# Recognition of an RNA pyrophosphohydrolase by a minibinder

The surface covered on this Comamonadaceae RNA pyrophosphohydrolase combines an exposed strand edge, a hydrophobic patch and a loop bearing proline and acidic residues. A 65-residue minibinder lies across all three.

Target: MTASSPSDPILKACACMVDSRGRLLVFRHPEDGNMQLPKGTIEPGESPEVAVRRELLEESGIDYAGPLQSLGTLDRECEAGVEGNTHRHPQLWHLFLMRAEGRLPETFLHTATGSPEEEGLVFLFRWLEAGESLDDFALPYRQTIERVRAALLLAA

Starting binder: MKIHKALRLIAATVDDTYALVYDSKTKKFYLFKYDPDFGLYVEVDADELPPEVLERFQKFIEEYQ

Predicted complex (target, then binder):
């Protein structure tokens, strides 16, 4: 008897935009100040590639039409809420590396659009230096950034 | 732009061209100008603001401590 299977993970697409210096586009969330990458839910019938371009545009204002390189997927474990309970809904993150054209601002604001949960939130974007500490990132973002850094080393 | 816990809009011009933002995590003030080429508020230096806007924003910074 199969004990369980993740029957309906929430599908997310995460944008890992790097510049020619190997810096990564990140933002500070206005409510809690945590550092994140642009990411959002893949909608029914939407490919992960379409979703990542849409989420990047909605959250950062960047209309990216260039190539995408898949960095695979990341299974997010449910957070341990109370006393070993892991009944939170699982997530599957599709990770995409993309390369900026090199004319983006060093620091900018964008008001998020597209979803009711994020509508009107102002995100502060900046570039994360290669080798910069990941202490301000939650674990899934740290794992994602480590894959980006590894992919950049292999391309050299 | 709304006031949030970690990033706070301190002031903006009536036409929304310029904005003064405070990051409470780093305790840094940012000056932004709307850039129509990017469709974004891009960080600018003080000398890129009209003198009357800069003077007003500096007063807000002083009052904010």

Binder Y41 and E43 form backbone hydrogen bonds with target L109 and T107, binder F32 covers the patch, and binder A6 and L7 meet the loop at target P30. All structures and effects come from comparing computed models, and none is measured. Each design edits the reference, the best binder so far.

## H4→D/Y30→L

Binder H4 rests against target P30, E31 and L121, and binder Y30 against target T107 and L124. With the starting binder as the baseline, these edits lower predicted affinity. D4 only grazes target E31, and L30 target L124. Lost packing is the likely cause, though neither edit is isolated.

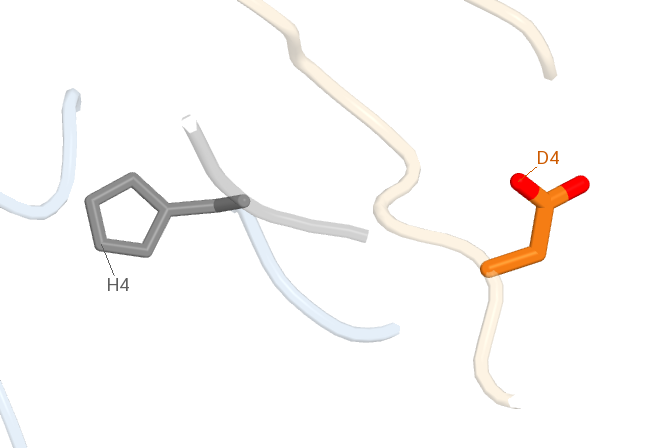
H4→D in overlaid poses, old side chain gray and new orange; target residues, blue elsewhere, are too distant to draw. Here and below, any dashes link polar atoms that lie close in one sampled model; a bond that most other predictions lack is treated as absent in the text.

## A6→Y/L7→R

Binder A6 and L7 both touch target P30 and hydrogen-bond to its backbone; L7 also reaches target L124. The variant is predicted to bind more strongly and becomes the reference. In a shifted pose, Y6 spans target P30, E31, L121 and V122 and bonds to the G120 backbone. R7 meets target E31, and binder R8 gains a backbone bond to target P30. The broader grip probably explains the gain.

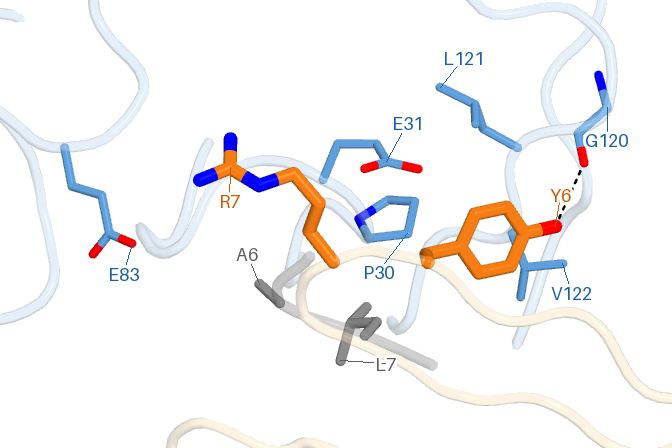
A6→Y/L7→R in overlaid poses, with target P30, E31, G120, L121 and V122.

## R7→L

Binder R7 holds target P30 and E31. Restoring leucine makes modelled binding weaker. L7 regains target L124, but the pose shifts and binder Y6 loses target G120, L121 and V122. Arginine appears to support the pose that seats the tyrosine.

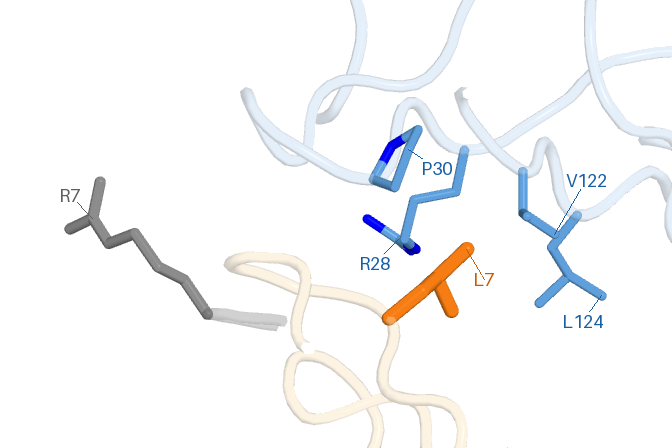
R7→L in overlaid poses, with target R28, P30, V122 and L124.

## K25→E/E43→L

Binder K25 pairs with target D136 but lies against positively charged R28; binder E43 hydrogen-bonds to target T107. The edits keep predicted affinity near baseline and are not retained. E25 has no stable partner, while L43 preserves the backbone bond and packing at target T107. The lost polar contacts may be dispensable, or opposing effects may cancel.

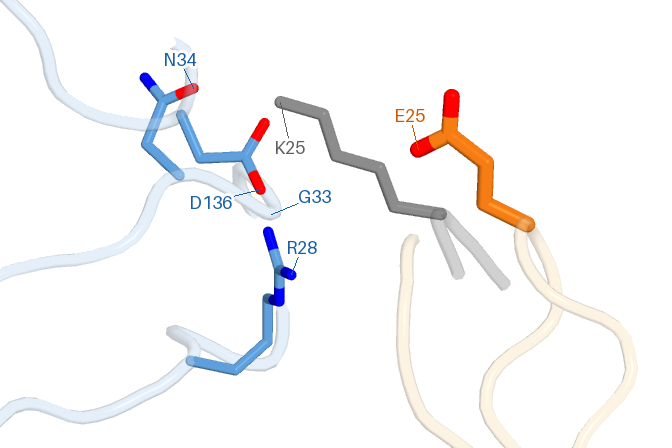
K25→E with target R28, G33, N34 and D136.

## Y6→T/L40→V

Binder Y6 bridges the target segments around P30 and L121, and binder L40 touches target F108 and H110. This variant is predicted to bind far less strongly than the reference. V40 keeps both partners, whereas T6 reaches only target P30 and E31. The broken bridge is the likelier cause, although valine may contribute.

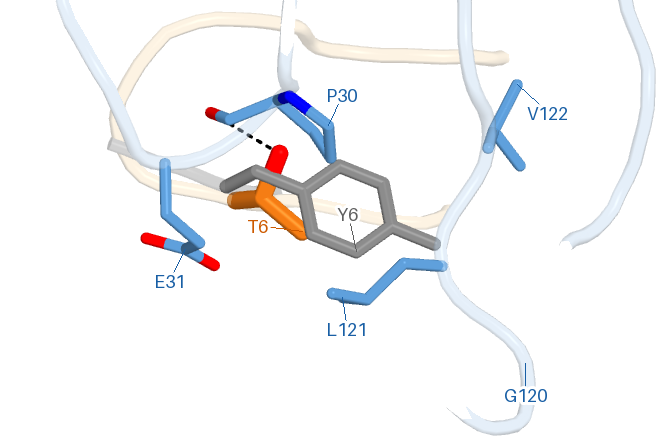
Y6→T with target P30, E31, G120, L121 and V122.

## D23→N/E43→G

Binder D23 forms a salt bridge with target R28, and binder E43 lies along target T107. The edits make computed binding much weaker. Neutral N23 scarcely reaches the arginine, and G43 retains only its backbone bond. Lost charge pairing, lost packing and glycine's flexibility within a strand could all contribute.

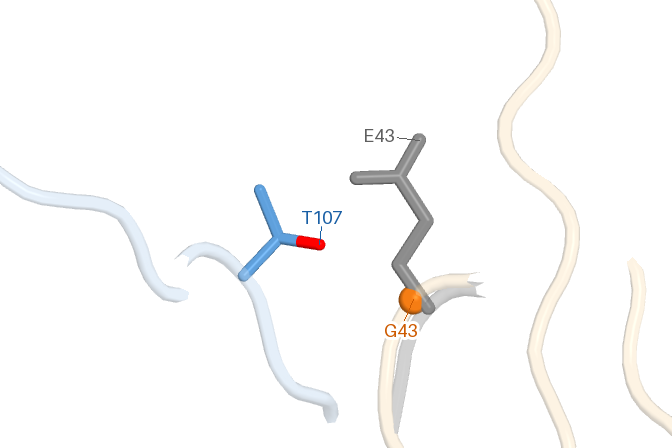
E43→G with target T107.

## V42→E

Binder V42 sits against target P105. Relative to the reference, glutamate lowers predicted affinity. E42 still touches the proline, but a carboxylate probably suits that nonpolar ring less well. Binder D23 also loses its salt bridge.

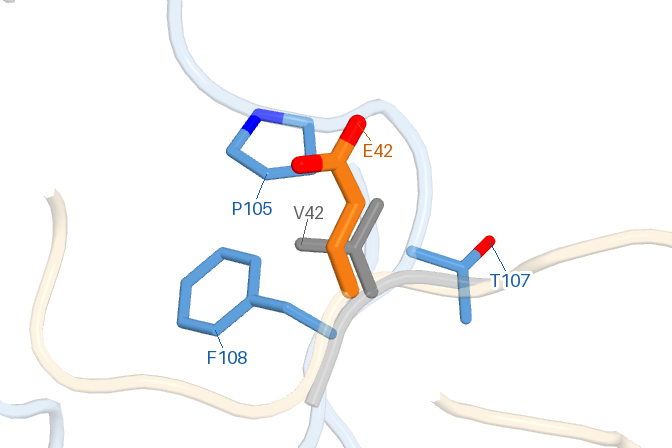
V42→E with target P105, T107 and F108.

## R7→G

Binder R7 uses its backbone to bond with target P30 and E31. The glycine variant is expected to bind far less strongly. G7 merely brushes target P30, and binder R8 and L9 each lose an interaction there, suggesting that glycine loosens the whole segment.

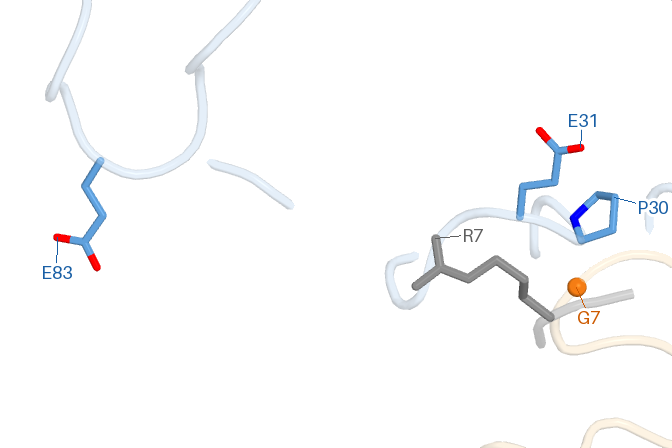
R7→G with target P30, E31 and E83.

## F32→L

Binder F32 covers target T107, F108, L109 and L124. Leucine makes predicted binding weaker. It reaches only target F108, so the patch seems to need the ring's breadth as well as its hydrophobicity.

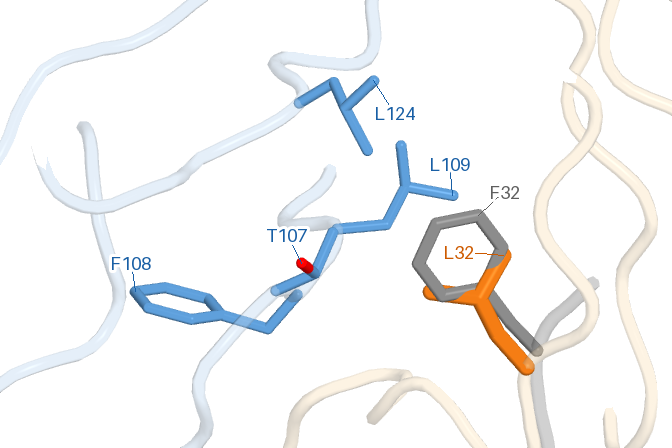
F32→L with target T107, F108, L109 and L124.

## L9→S

Binder L9 nestles among target R28, P30 and L124. Compared with the reference, serine lowers modelled affinity. It keeps the backbone bond and contact with target P30 but misses the other partners, which suggests that side-chain bulk matters here.

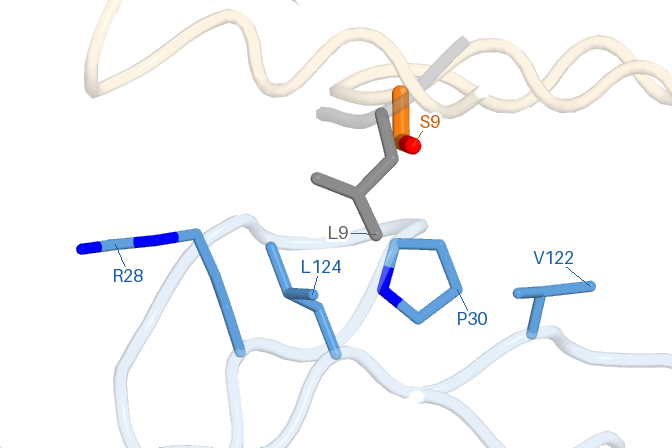
L9→S with target R28, P30, V122 and L124.

## V21→Q

Binder V21 touches target L109. The glutamine variant is predicted to bind far less strongly. That contact persists, but binder R7, R8 and L9 lose interactions with target P30 or R28. A longer, polar side chain may fit this hydrophobic spot poorly and disturb its neighbours.

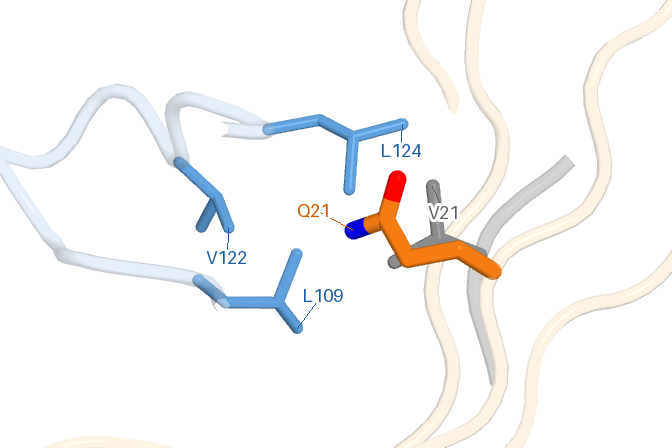
V21→Q with target L109, V122 and L124.

## D23→Y

Binder D23 offsets the charge of target R28. Tyrosine makes computed binding much weaker. Y23 contacts target R28 and G33 and bonds to the H29 and G33 backbones, yet the salt bridge disappears and binder L9 and K25 lose their packing against the arginine. The new contacts apparently cannot repay those losses.

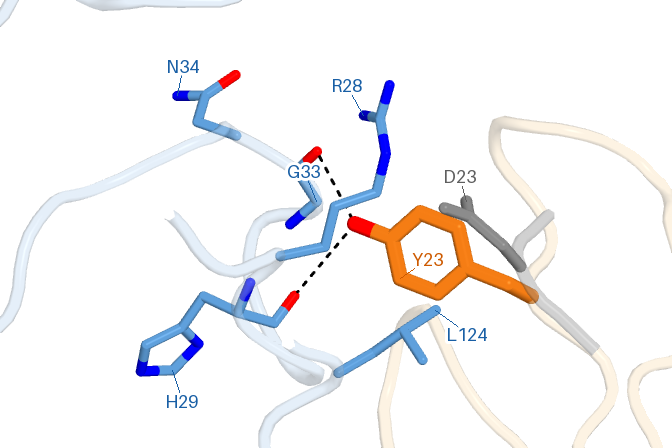
D23→Y with target R28, H29, G33, N34 and L124.

## L40→Q

Binder L40 lies against target F108 and H110. With the reference as the baseline, glutamine raises predicted affinity, and the edit is carried forward. Q40 keeps both contacts and adds hydrogen bonds to target H110 and the S60 backbone. Its amide probably satisfies polar groups that leucine cannot. Binder R7 also gains a salt bridge with target E31.

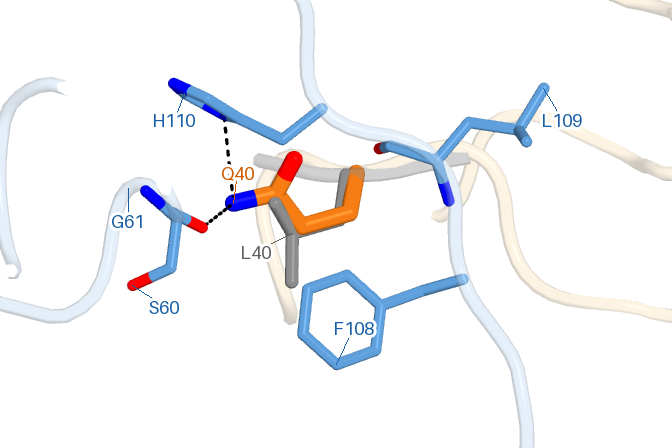
L40→Q with target S60, F108 and H110.

## Y6→A

Binder Y6 contacts target P30, E31, L121 and V122 and bonds to the G120 backbone. The alanine variant is predicted to bind far less strongly than the new reference. Only the contact with target P30 survives, and binder R7 loses its salt bridge. This single edit isolates the tyrosine, whose value likely lies in its reach.

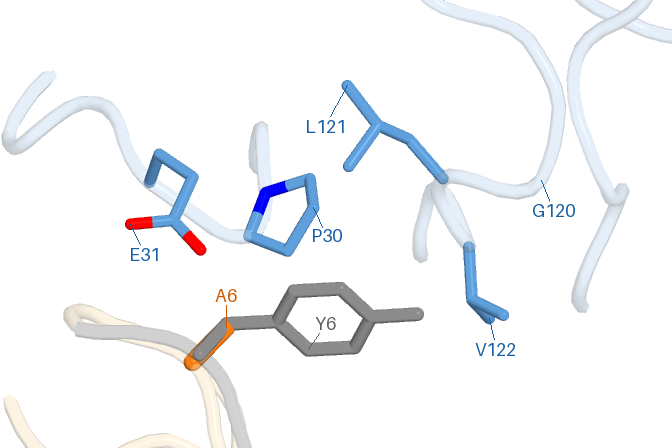
Y6→A with target P30, E31, G120, L121 and V122.

## Q40→Y

Binder Q40 bonds to target S60 and H110 and touches F108. Tyrosine makes modelled binding stronger, and this design becomes the reference. Y40 gives up target H110 but keeps the S60 backbone bond and lies against P105 and F108. A ring with a polar tip seems well matched to this mixed surface.

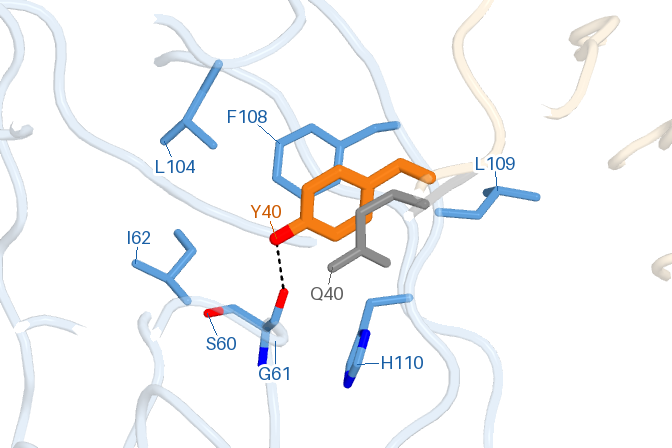
Q40→Y with target S60, L104, F108 and H110.

## Y30→F

In the reference, binder Y30 touches only target L124. Phenylalanine leaves predicted affinity about at baseline, so tyrosine stays. F30 makes the same contact, implying that the hydroxyl adds little.

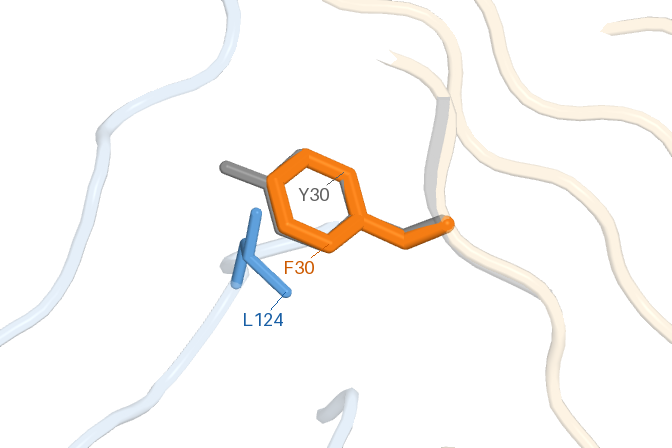
Y30→F with target L124.

## R8→T/F32→L

Binder R8 touches target R28, P30 and E31 and bonds to the P30 and G33 backbones; binder F32 covers the hydrophobic patch. The variant is expected to bind less strongly than the reference. T8 keeps those bonds and removes a positive charge beside target R28, while L32 reaches only target L109. F32→L was unfavorable alone and may explain the decline, leaving threonine's effect unresolved.

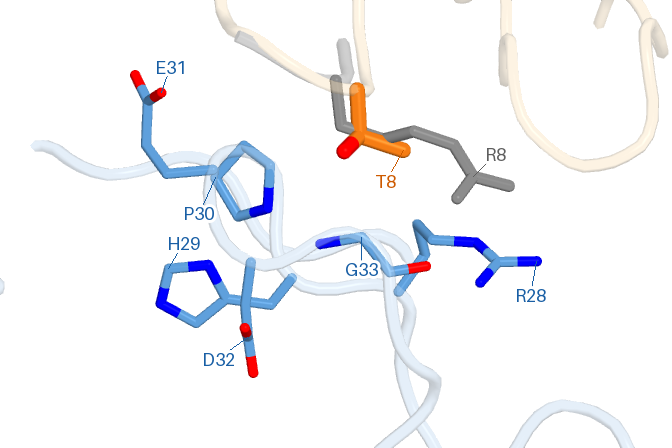
R8→T with target R28, P30, E31 and G33.

## The binder carrying A6→Y/L7→R/L40→Y

The best design overall has a confidently modelled interface and is predicted to bind far more strongly than the starting binder.

Final binder: MKIHKYRRLIAATVDDTYALVYDSKTKKFYLFKYDPDFGYYVEVDADELPPEVLERFQKFIEEYQ

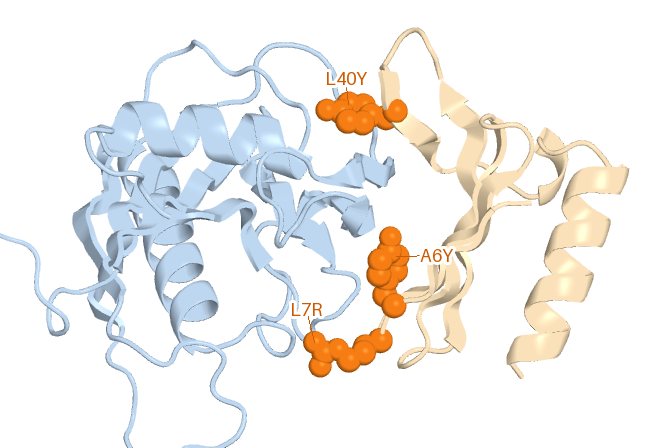
The final complex, target pale blue and binder pale orange, with side chains changed from the start as orange spheres.

## What this target wants

The predictions favor a tyrosine on each flank of the hydrophobic patch, combining ring packing with a hydrogen bond to target backbone. Binder Y6 bridges target P30 and G120–V122, supported by binder R7, while binder Y40 links target S60, P105 and F108.

Between them, the models favor nonpolar binder side chains: a broad ring at 32, leucine at 9, valines at 21 and 42, and tyrosine or phenylalanine at 30. Binder positions 41 and 43 pair with the target strand through their backbones. Aspartate is the preferred residue among those tried at binder 23, although its salt bridge is absent from the final model.

The predictions argue against small residues at binder 6, glycine or leucine at 7, leucine at 32, and polar replacements at 9, 21 or 42. Tyrosine at 23 is also best avoided, since added contacts seem to help only when the surrounding interface can accommodate them.